# Varying a minibinder against an AraC family regulator

The surface this binder covered was largely helical, a stretch of nonpolar side chains interspersed with polar and charged ones. It belonged to an AraC family transcriptional regulator from Sphingomonadales, and the binder was a three-helix protein of 63 residues.

Target sequence: MPVTPSANPRIIEALYAEALALADRARDAFEALRRQPANDAAPPAGGSLDANEDLAHVQASCEALRTTTRIMHCLAWLLNHRAWFAGELTELQLRRHGRLIAHFPASDPACIIHLTLAAQAVVHESERLYQRITRLEQAWQRQGVANAAPHDPLTNPLPMALIHLRERLGLALAEAG

Starting binder: MTEEEKIELLKTLKEFLELADQPMTEEVIEKAKKKIKKLDFIFTEEGWKEFMKVHIKYFGENN

The two are predicted to dock like this:
């Protein structure tokens, strides 16, 4: 029986399902940026309105890629914690490999305005998800998960976590044909 | 995509996000446009799956 976890594994599973659904919505919402033809190279004749269209596209792409990356950090965190609850990681491995990236850049309002309303909703939901995971990690650390000494040189690497990730992301389907 | 190509995609993404934090001069915008062409693949159905695989594998090492 694992150590009594302060974070309920049902909470991790619910957030994981939420993060996967959000990732699907993000792809759908940001795919439209790929099709915007304003990126075809009209010559940027120095100071024309074409330069403003380039800026808008860069800013929209920045937010789309930033938000996508934020979601992927959340997914990685959730998958590592699922592996820990499954007994596939030690506390030291979780501490070294399962930390949420701190202070991930917030969304930029100047970038967000160039997105569709659906994409803006995805951006905001990704920030909420990141904030919820940050609070869980802080609560987890206050309850002693972080008190493990970083002196265990023989902890297992992450190959079991990768196996779980492949199953959860459906990667095995590509191999079976 | 080879493993090296997947890692290169992730590196290009990190470089783009660093670039996008700079003031948007004409020089920065031109560099960003070139990287966007490389990163546009991420939003295709194929690219999305490859990006998720690379990011999760790479981020599992995190350090």
């Amino acid at each position: 029986m694992p150590v009594t976890p302060s974070a309920n594994p049902r909470i991790i599973e619910a957030l994981y399902a939420e993060a996967l659904a959000l990732a699907d919505r993000a792809r759908d919402a940001f795919e439209a940026l790929r099709r915007q033809p304003a990126n075809d190279a009209a010559p940027p004749a120095g100071g024309s309105l074409d330069a403003n269209e380039d800026l808008a596209h860069v800013q929209a792409s920045c937010e789309a890629l930033r938000t996508t990356t934020r979601i992927m950090h959340c997914l990685a965190w959730l998958l590592n914690h699922r592996a820990w609850f499954a007994g596939e990681l030690t506390e030291l491995q979780l501490r070294r490999h399962g930390r949420l990236i701190a202070h991930f850049p917030a969304s930029d309002p100047a970038c967000i305005i160039h997105l569709t309303l659906a994409a803006q909703a995805v951006v905001h939901e990704s920030e909420r998800l990141y904030q919820r995971i940050t609070r869980l990690e802080q609560a987890w650390q206050r309850q002693g998960v972080a008190n493990a000494a970083p002196h265990d040189p023989l902890t297992n690497p992450l190959p079991m976590a990768l196996i779980h990730l492949r199953e959860r992301l459906g990667l095995a389907l590509a191999e079976a044909g | 995509m080879t493993e090296e190509e997947k890692i290169e995609l992730l590196k290009t993404l990190k470089e783009f996000l660093e670039l996008a934090d700079q003031p948007m001069t004409e020089e920065v915008i031109e560099k960003a446009k070139k990287k966007i062409k490389k990163l546009d693949f991420i939003f295709t159905e194929e690219g999305w799956k490859e990006f998720m695989k690379v990011h999760i594998k790479y981020f599992g090492e995190n350090n």

All structures and outcomes here were predicted by computer, and none was measured. In each round, a script mutated the best design so far, called the baseline.

## Round 1: W48→S

W48→S made the binder far inferior to the baseline in predicted binding. The tryptophan, in the binder's third helix, had rested against target A23, A26, R27, T68 and M72. With serine, the binder could not be placed reliably, probably because so small a side chain left that patch unfilled.

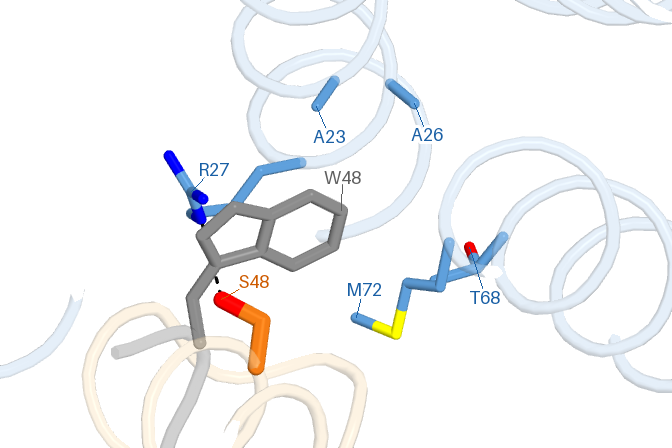
W48→S, with the old side chain in gray, the new one in orange, and target A23, A26, R27, T68 and M72 in blue. Each close-up shows one of several predicted models, with close polar atoms joined by dashes; some don't hold up in repeat predictions, and the text doesn't count them.

## Round 2: K33→Y

Predicted affinity after K33→Y stood far below the baseline's. This second-helix lysine had formed a salt bridge with target D54, and the variant had no dependable binding arrangement. Losing the positive charge opposite an acidic residue was a likely cause.

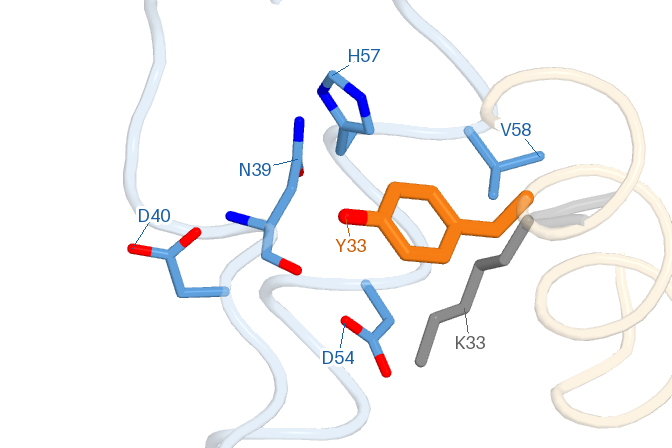
K33→Y near target D54, H57 and V58, with the variant overlaid on the earlier pose.

## Round 3: F16→D/F43→Y

Put simply, F16→D/F43→Y made the modelled binder stick much less tightly. In the first helix, F16 had covered target S61, C62 and L65, whereas aspartate only grazed L65. The second-helix tyrosine hydrogen-bonded to target T68 and the backbone of A64 and L65, and the binder shifted. A charge beside leucine may have been costly, though neither mutation was tested alone.

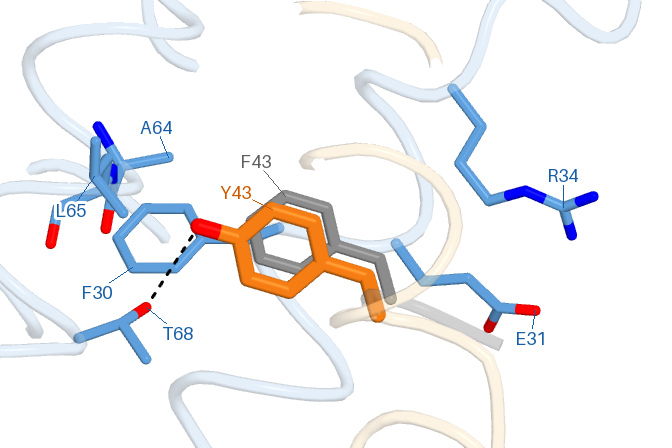
F43→Y among target F30, E31, A64, L65 and T68.

## Round 4: M52→Q

With M52→Q applied, predicted binding was roughly maintained, and the starting design remained the baseline. The binder shifted, but glutamine lay against target M72 as methionine had, suggesting that this third-helix site tolerated a polar side chain of similar length.

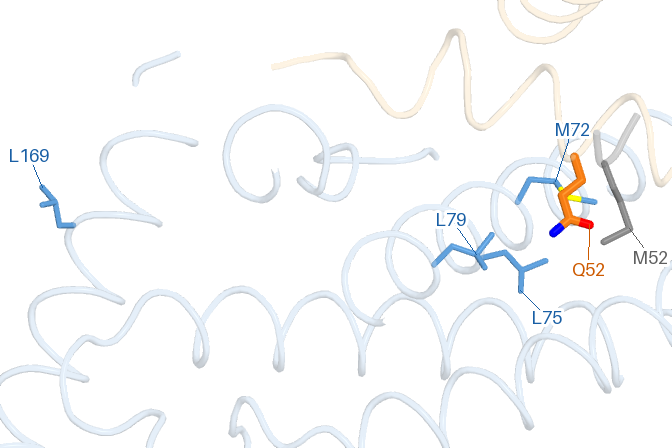
M52→Q beside target M72, L75, L79 and L169.

## Round 5: F43→W/F59→I

The prediction for F43→W/F59→I was improved binding, and the pair entered the baseline. Tryptophan kept the contacts with target F30, A64 and L65, adding R34 and a backbone hydrogen bond to R27. In the third helix, F59 had met target H73, while isoleucine also reached M72 and A76. Broader nonpolar coverage at either site could have helped.

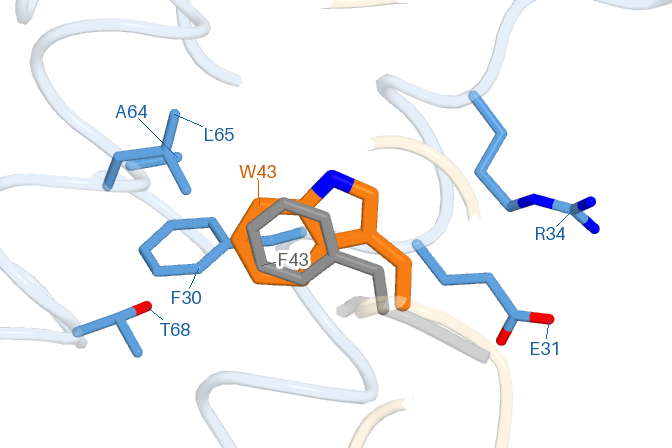
F43→W among target F30, R34, A64 and L65.

## Round 6: F16→V/T44→V

The binder with F16→V/T44→V was predicted to outbind the baseline and replaced it. V16 retained target L65 but gave up S61 and C62, while V44, in a loop, lay against target R34 as threonine had. Elsewhere, binder L39 and I56 regained target L65 and L79, respectively, as other contacts lapsed. These exchanges did not clearly explain the gain.

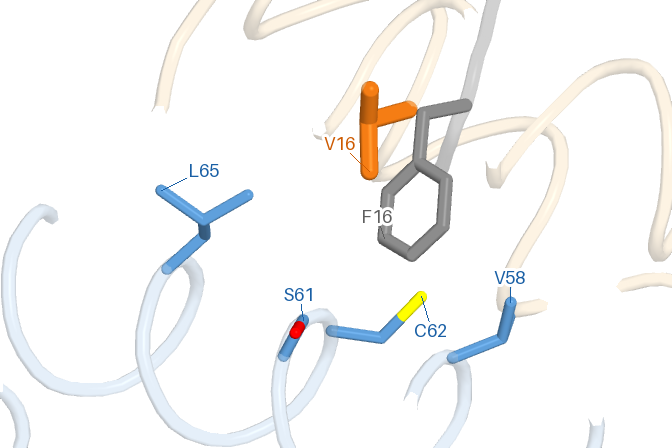
F16→V facing target V58, S61, C62 and L65.

## Round 7: Y58→R

Y58→R left computed binding far inferior to the baseline's. The third-helix tyrosine had only brushed target R166, and arginine found no lasting partner. The binder shifted and its I56 lost target L79, but the contacts offered little explanation for so large a drop.

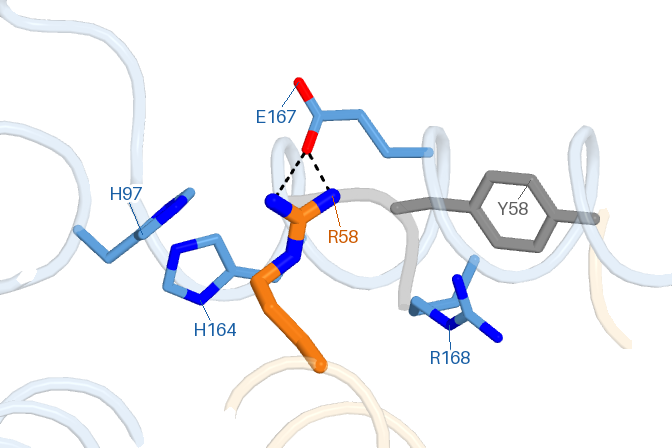
Y58→R near target H97, H164, E167 and R168, with the old binder overlaid on the new pose.

## Round 8: K53→S

Expected affinity after K53→S stood about level with the baseline's, so lysine stayed. From the third helix, it had leaned on target G170, L171 and A174, while serine merely skimmed G170 and L171. Those contacts apparently contributed little.

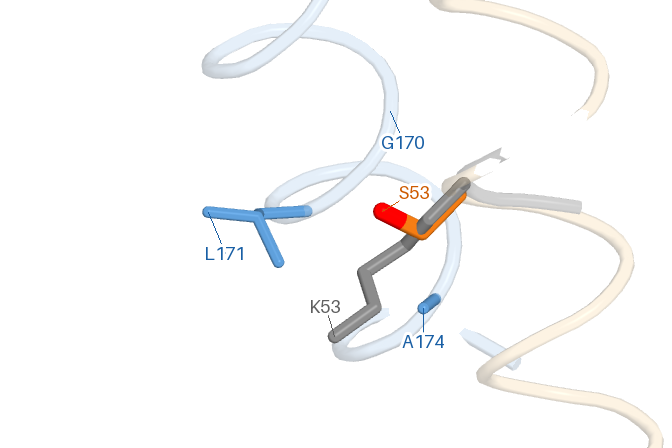
K53→S beside target G170, L171 and A174.

## Round 9: I36→L/I59→Q

I36→L/I59→Q was predicted to make the binder stick far less tightly. Second-helix I36 had sat against target V58 and S61, and I59 against target H73 and A76. The variant had no trustworthy placement. Altered branching at 36, added polarity at 59, or both might have spoiled the fit.

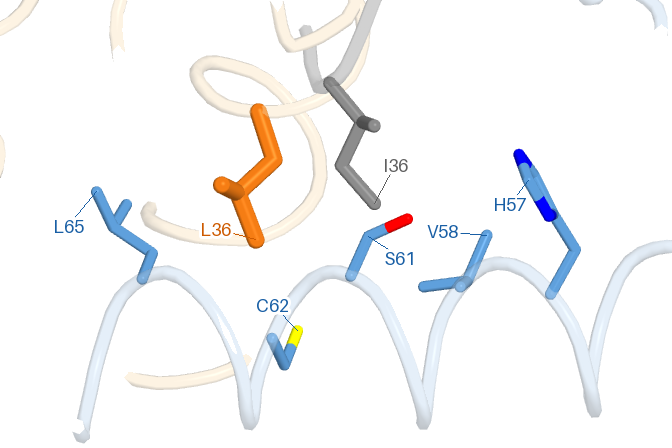
I36→L near target H57, V58, S61 and L65.

## Round 10: M52→S/I56→E

With M52→S/I56→E, modelled binding was sharply reduced. M52 had touched target M72 and L173, while I56, a turn further along, had nestled among target A76, L79, L169, G170 and L173. No convincing complex emerged. Glutamate probably suited those nonpolar surroundings poorly, although shortening residue 52 may also have mattered.

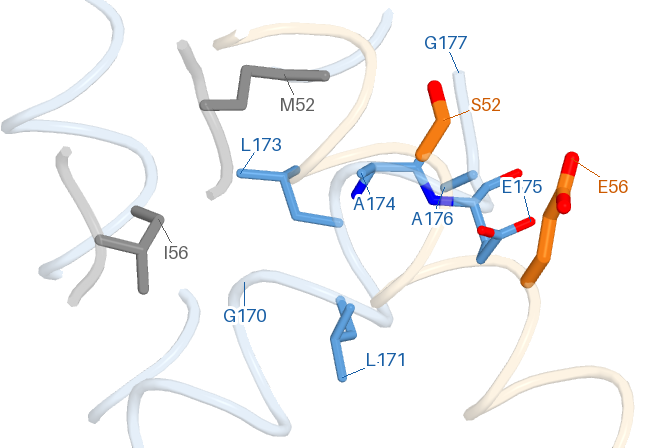
M52→S/I56→E near target G170, L171, L173 and A174, with the variant overlaid on the earlier pose.

## Round 11: V16→K/I56→Q

The computed result for V16→K/I56→Q was severely impaired binding. Lysine scarcely reached target L65, valine's former partner, and glutamine held none of I56's contacts. The binder adopted a different pose, consistent with one or both positions needing a nonpolar side chain.

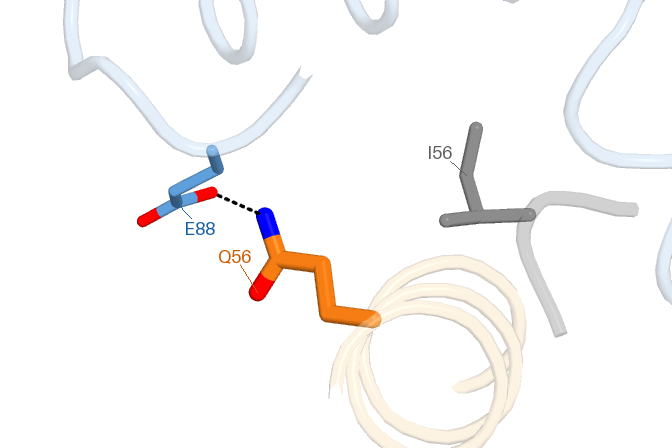
I56→Q and target E88, with the old binder overlaid on the new pose.

## Round 12: I56→F/N62→E

The binder with I56→F/N62→E roughly matched the baseline in predicted binding and was not kept. Phenylalanine preserved much of isoleucine's patch, including target A76, L79 and L169. Near the binder's end, glutamate lost N62's backbone hydrogen bond to target H97. Position 56 seemed to have room for a larger hydrophobic residue.

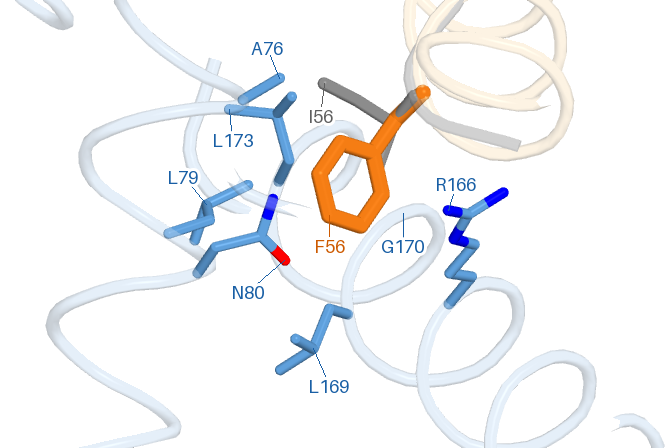
I56→F among target A76, L79, R166, L169 and G170.

## Round 13: G60→L

G60→L made the binder superior in predicted binding, and it became the baseline. Glycine, late in the third helix, had made only glancing contact with target R166. Leucine settled against target A76, while binder M52, H55 and I56 picked up target A23, T69 and M72, respectively, and I56 lost L79. Added nonpolar surface plausibly helped, as might leucine's stronger preference for helices.

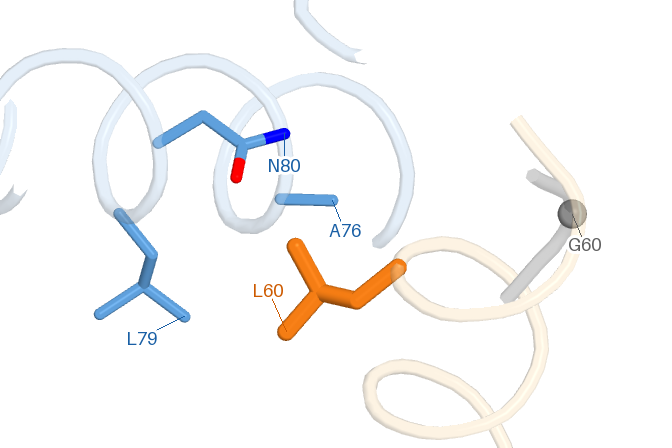
G60→L near target A76, L79 and N80, with the old binder overlaid on the new pose.

## Round 14: V44→W/I59→Q

Computed affinity after V44→W/I59→Q fell below the baseline's. Tryptophan extended valine's contact with target R34 to R35 and P37. Glutamine hydrogen-bonded to target H73 but lost isoleucine's contact with M72, as binder W48 also left that methionine. The new interactions may not have repaid the poorer coverage there.

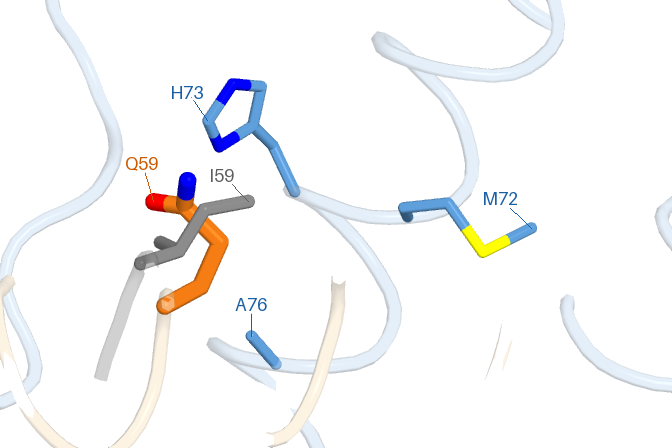
I59→Q beside target M72, H73 and A76.

## Round 15: W48→M/I59→H

In short, W48→M/I59→H loosened the binder's predicted grip. Methionine kept target R27 and T68 but lost tryptophan's reach to A23 and M72. Histidine kept target A76 but lost M72 and H73. Thinner packing at either position could have accounted for the decline.

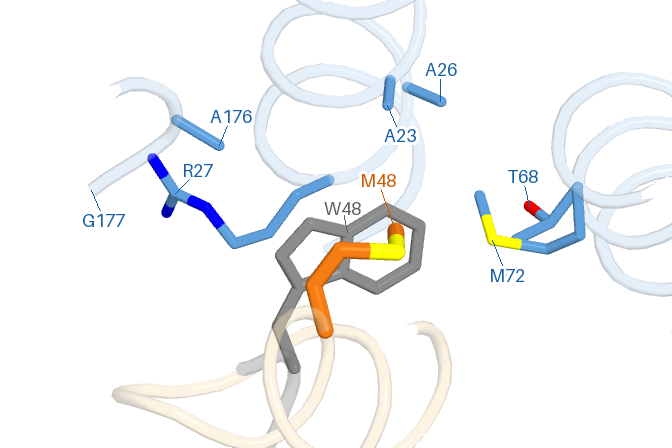
W48→M among target A23, R27, T68 and M72.

## Round 16: L39→I/K53→I

With L39→I/K53→I, expected binding held about steady, and the baseline stood. In the second helix, I39 met target L65 as leucine had. Residue 53 exchanged target L173 for L165, R166 and L169, again suggesting that its particular partners mattered little.

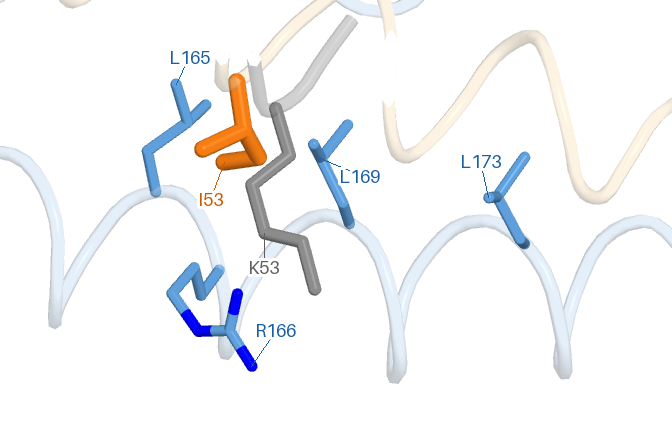
K53→I near target L165, R166, L169 and L173.

## Round 17: D40→E/M52→K

The prediction for D40→E/M52→K was essentially unaltered binding, so neither was retained. Second-helix E40 stayed against target R34 and added a hydrogen bond to the backbone of R35. K52 kept target M72, lost A23 and formed a salt bridge with D24. The cost of drawing polar groups out of water may have offset the new bonds.

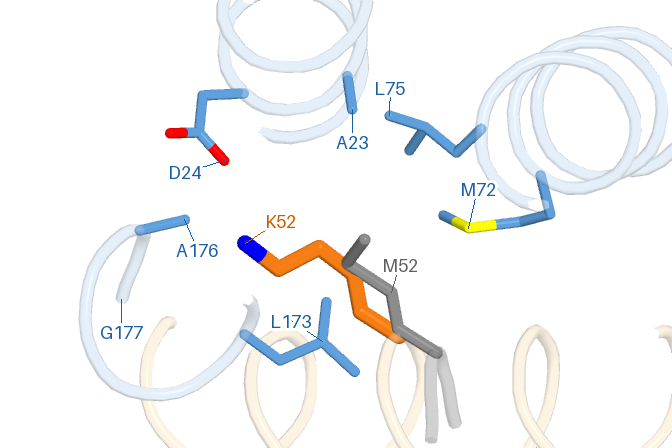
M52→K beside target A23, D24 and M72.

## Round 18: I42→Q/I59→T

The binder with I42→Q/I59→T greatly underperformed the baseline in modelled binding. Second-helix I42 had lightly brushed target R27 and L65, and glutamine only grazed R34. Threonine lost I59's hold on target M72, H73 and A76, and the binder sat differently. A smaller, more polar residue 59 was a plausible cause, though its effect was not isolated.

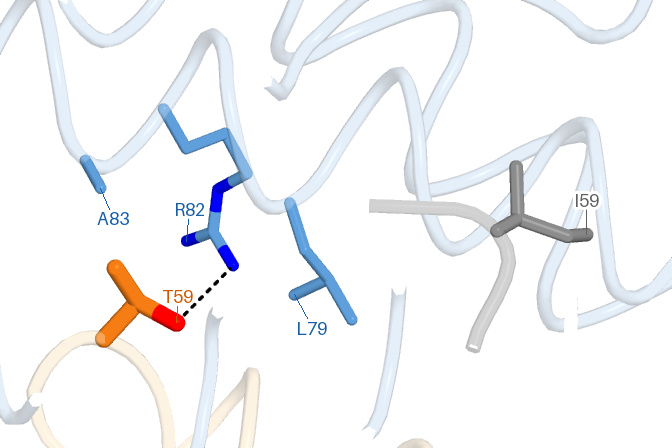
I59→T near target L79, R82 and A83, with the old binder overlaid on the new pose.

## Round 19: L39→K/I59→V

L39→K/I59→V made predicted binding far inferior to the baseline's. L39 had rested on target L65, and I59 on target M72, H73 and A76, but the variant could not be positioned with confidence. A charge beside L65, valine's shorter reach, or both may have been responsible.

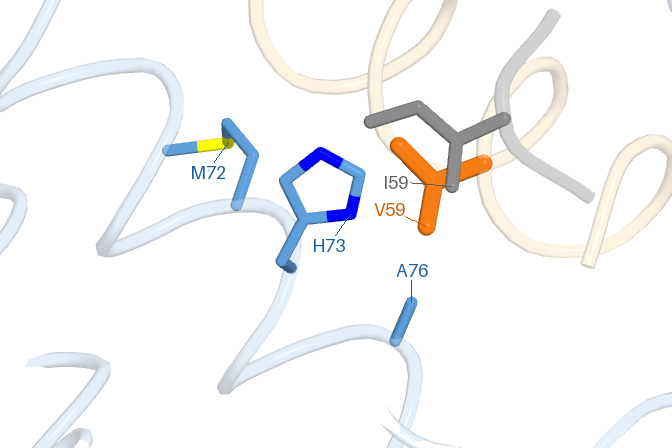
I59→V facing target M72, H73 and A76.

## The final design: F16→V/F43→W/T44→V/F59→I/G60→L

The best design came from round 13 and also carried the mutations of rounds 5 and 6. Its predicted binding was far better than the start's, and its interface was modelled with confidence.

Final binder: MTEEEKIELLKTLKEVLELADQPMTEEVIEKAKKKIKKLDFIWVEEGWKEFMKVHIKYILENN

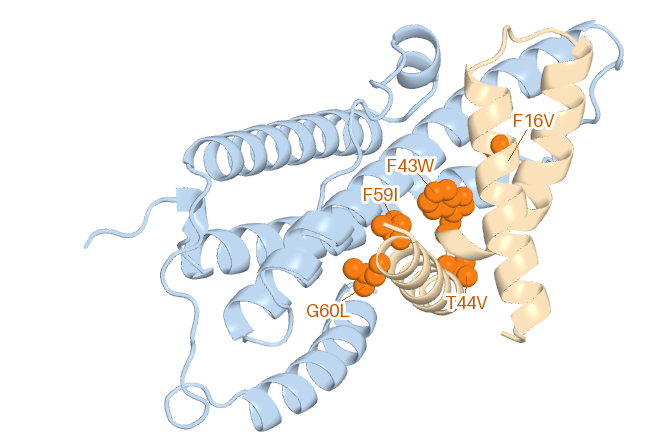
The final complex, with the target in pale blue, the binder in pale orange, and side chains that differ from the start as orange spheres.

## What this target wanted

The predictions favored broad nonpolar coverage along the target helix bearing V58, L65, M72 and A76. Binder L13, V16, L17, L39 and W43 gathered around target L65, with I36 against target V58. Further along, they favored a large aromatic at binder position 48, a hydrophobic residue at 56, isoleucine at 59 and leucine at 60, alongside a positive K33 opposite target D54 at the other end. Single mutations supported W48, K33 and L60, and also Y58 despite its scant contact. Evidence for positions 16, 36, 39, 43, 44, 56 and 59 came only from pairs.

Binder positions 52 and 53 were more forgiving, and extra hydrogen bonds or salt bridges did not by themselves ensure a gain. The predictions argued against shrinking W48, removing the charge at 33, or putting polar or charged side chains at 16, 39, 56 and 59, where the binder met the target's nonpolar surface.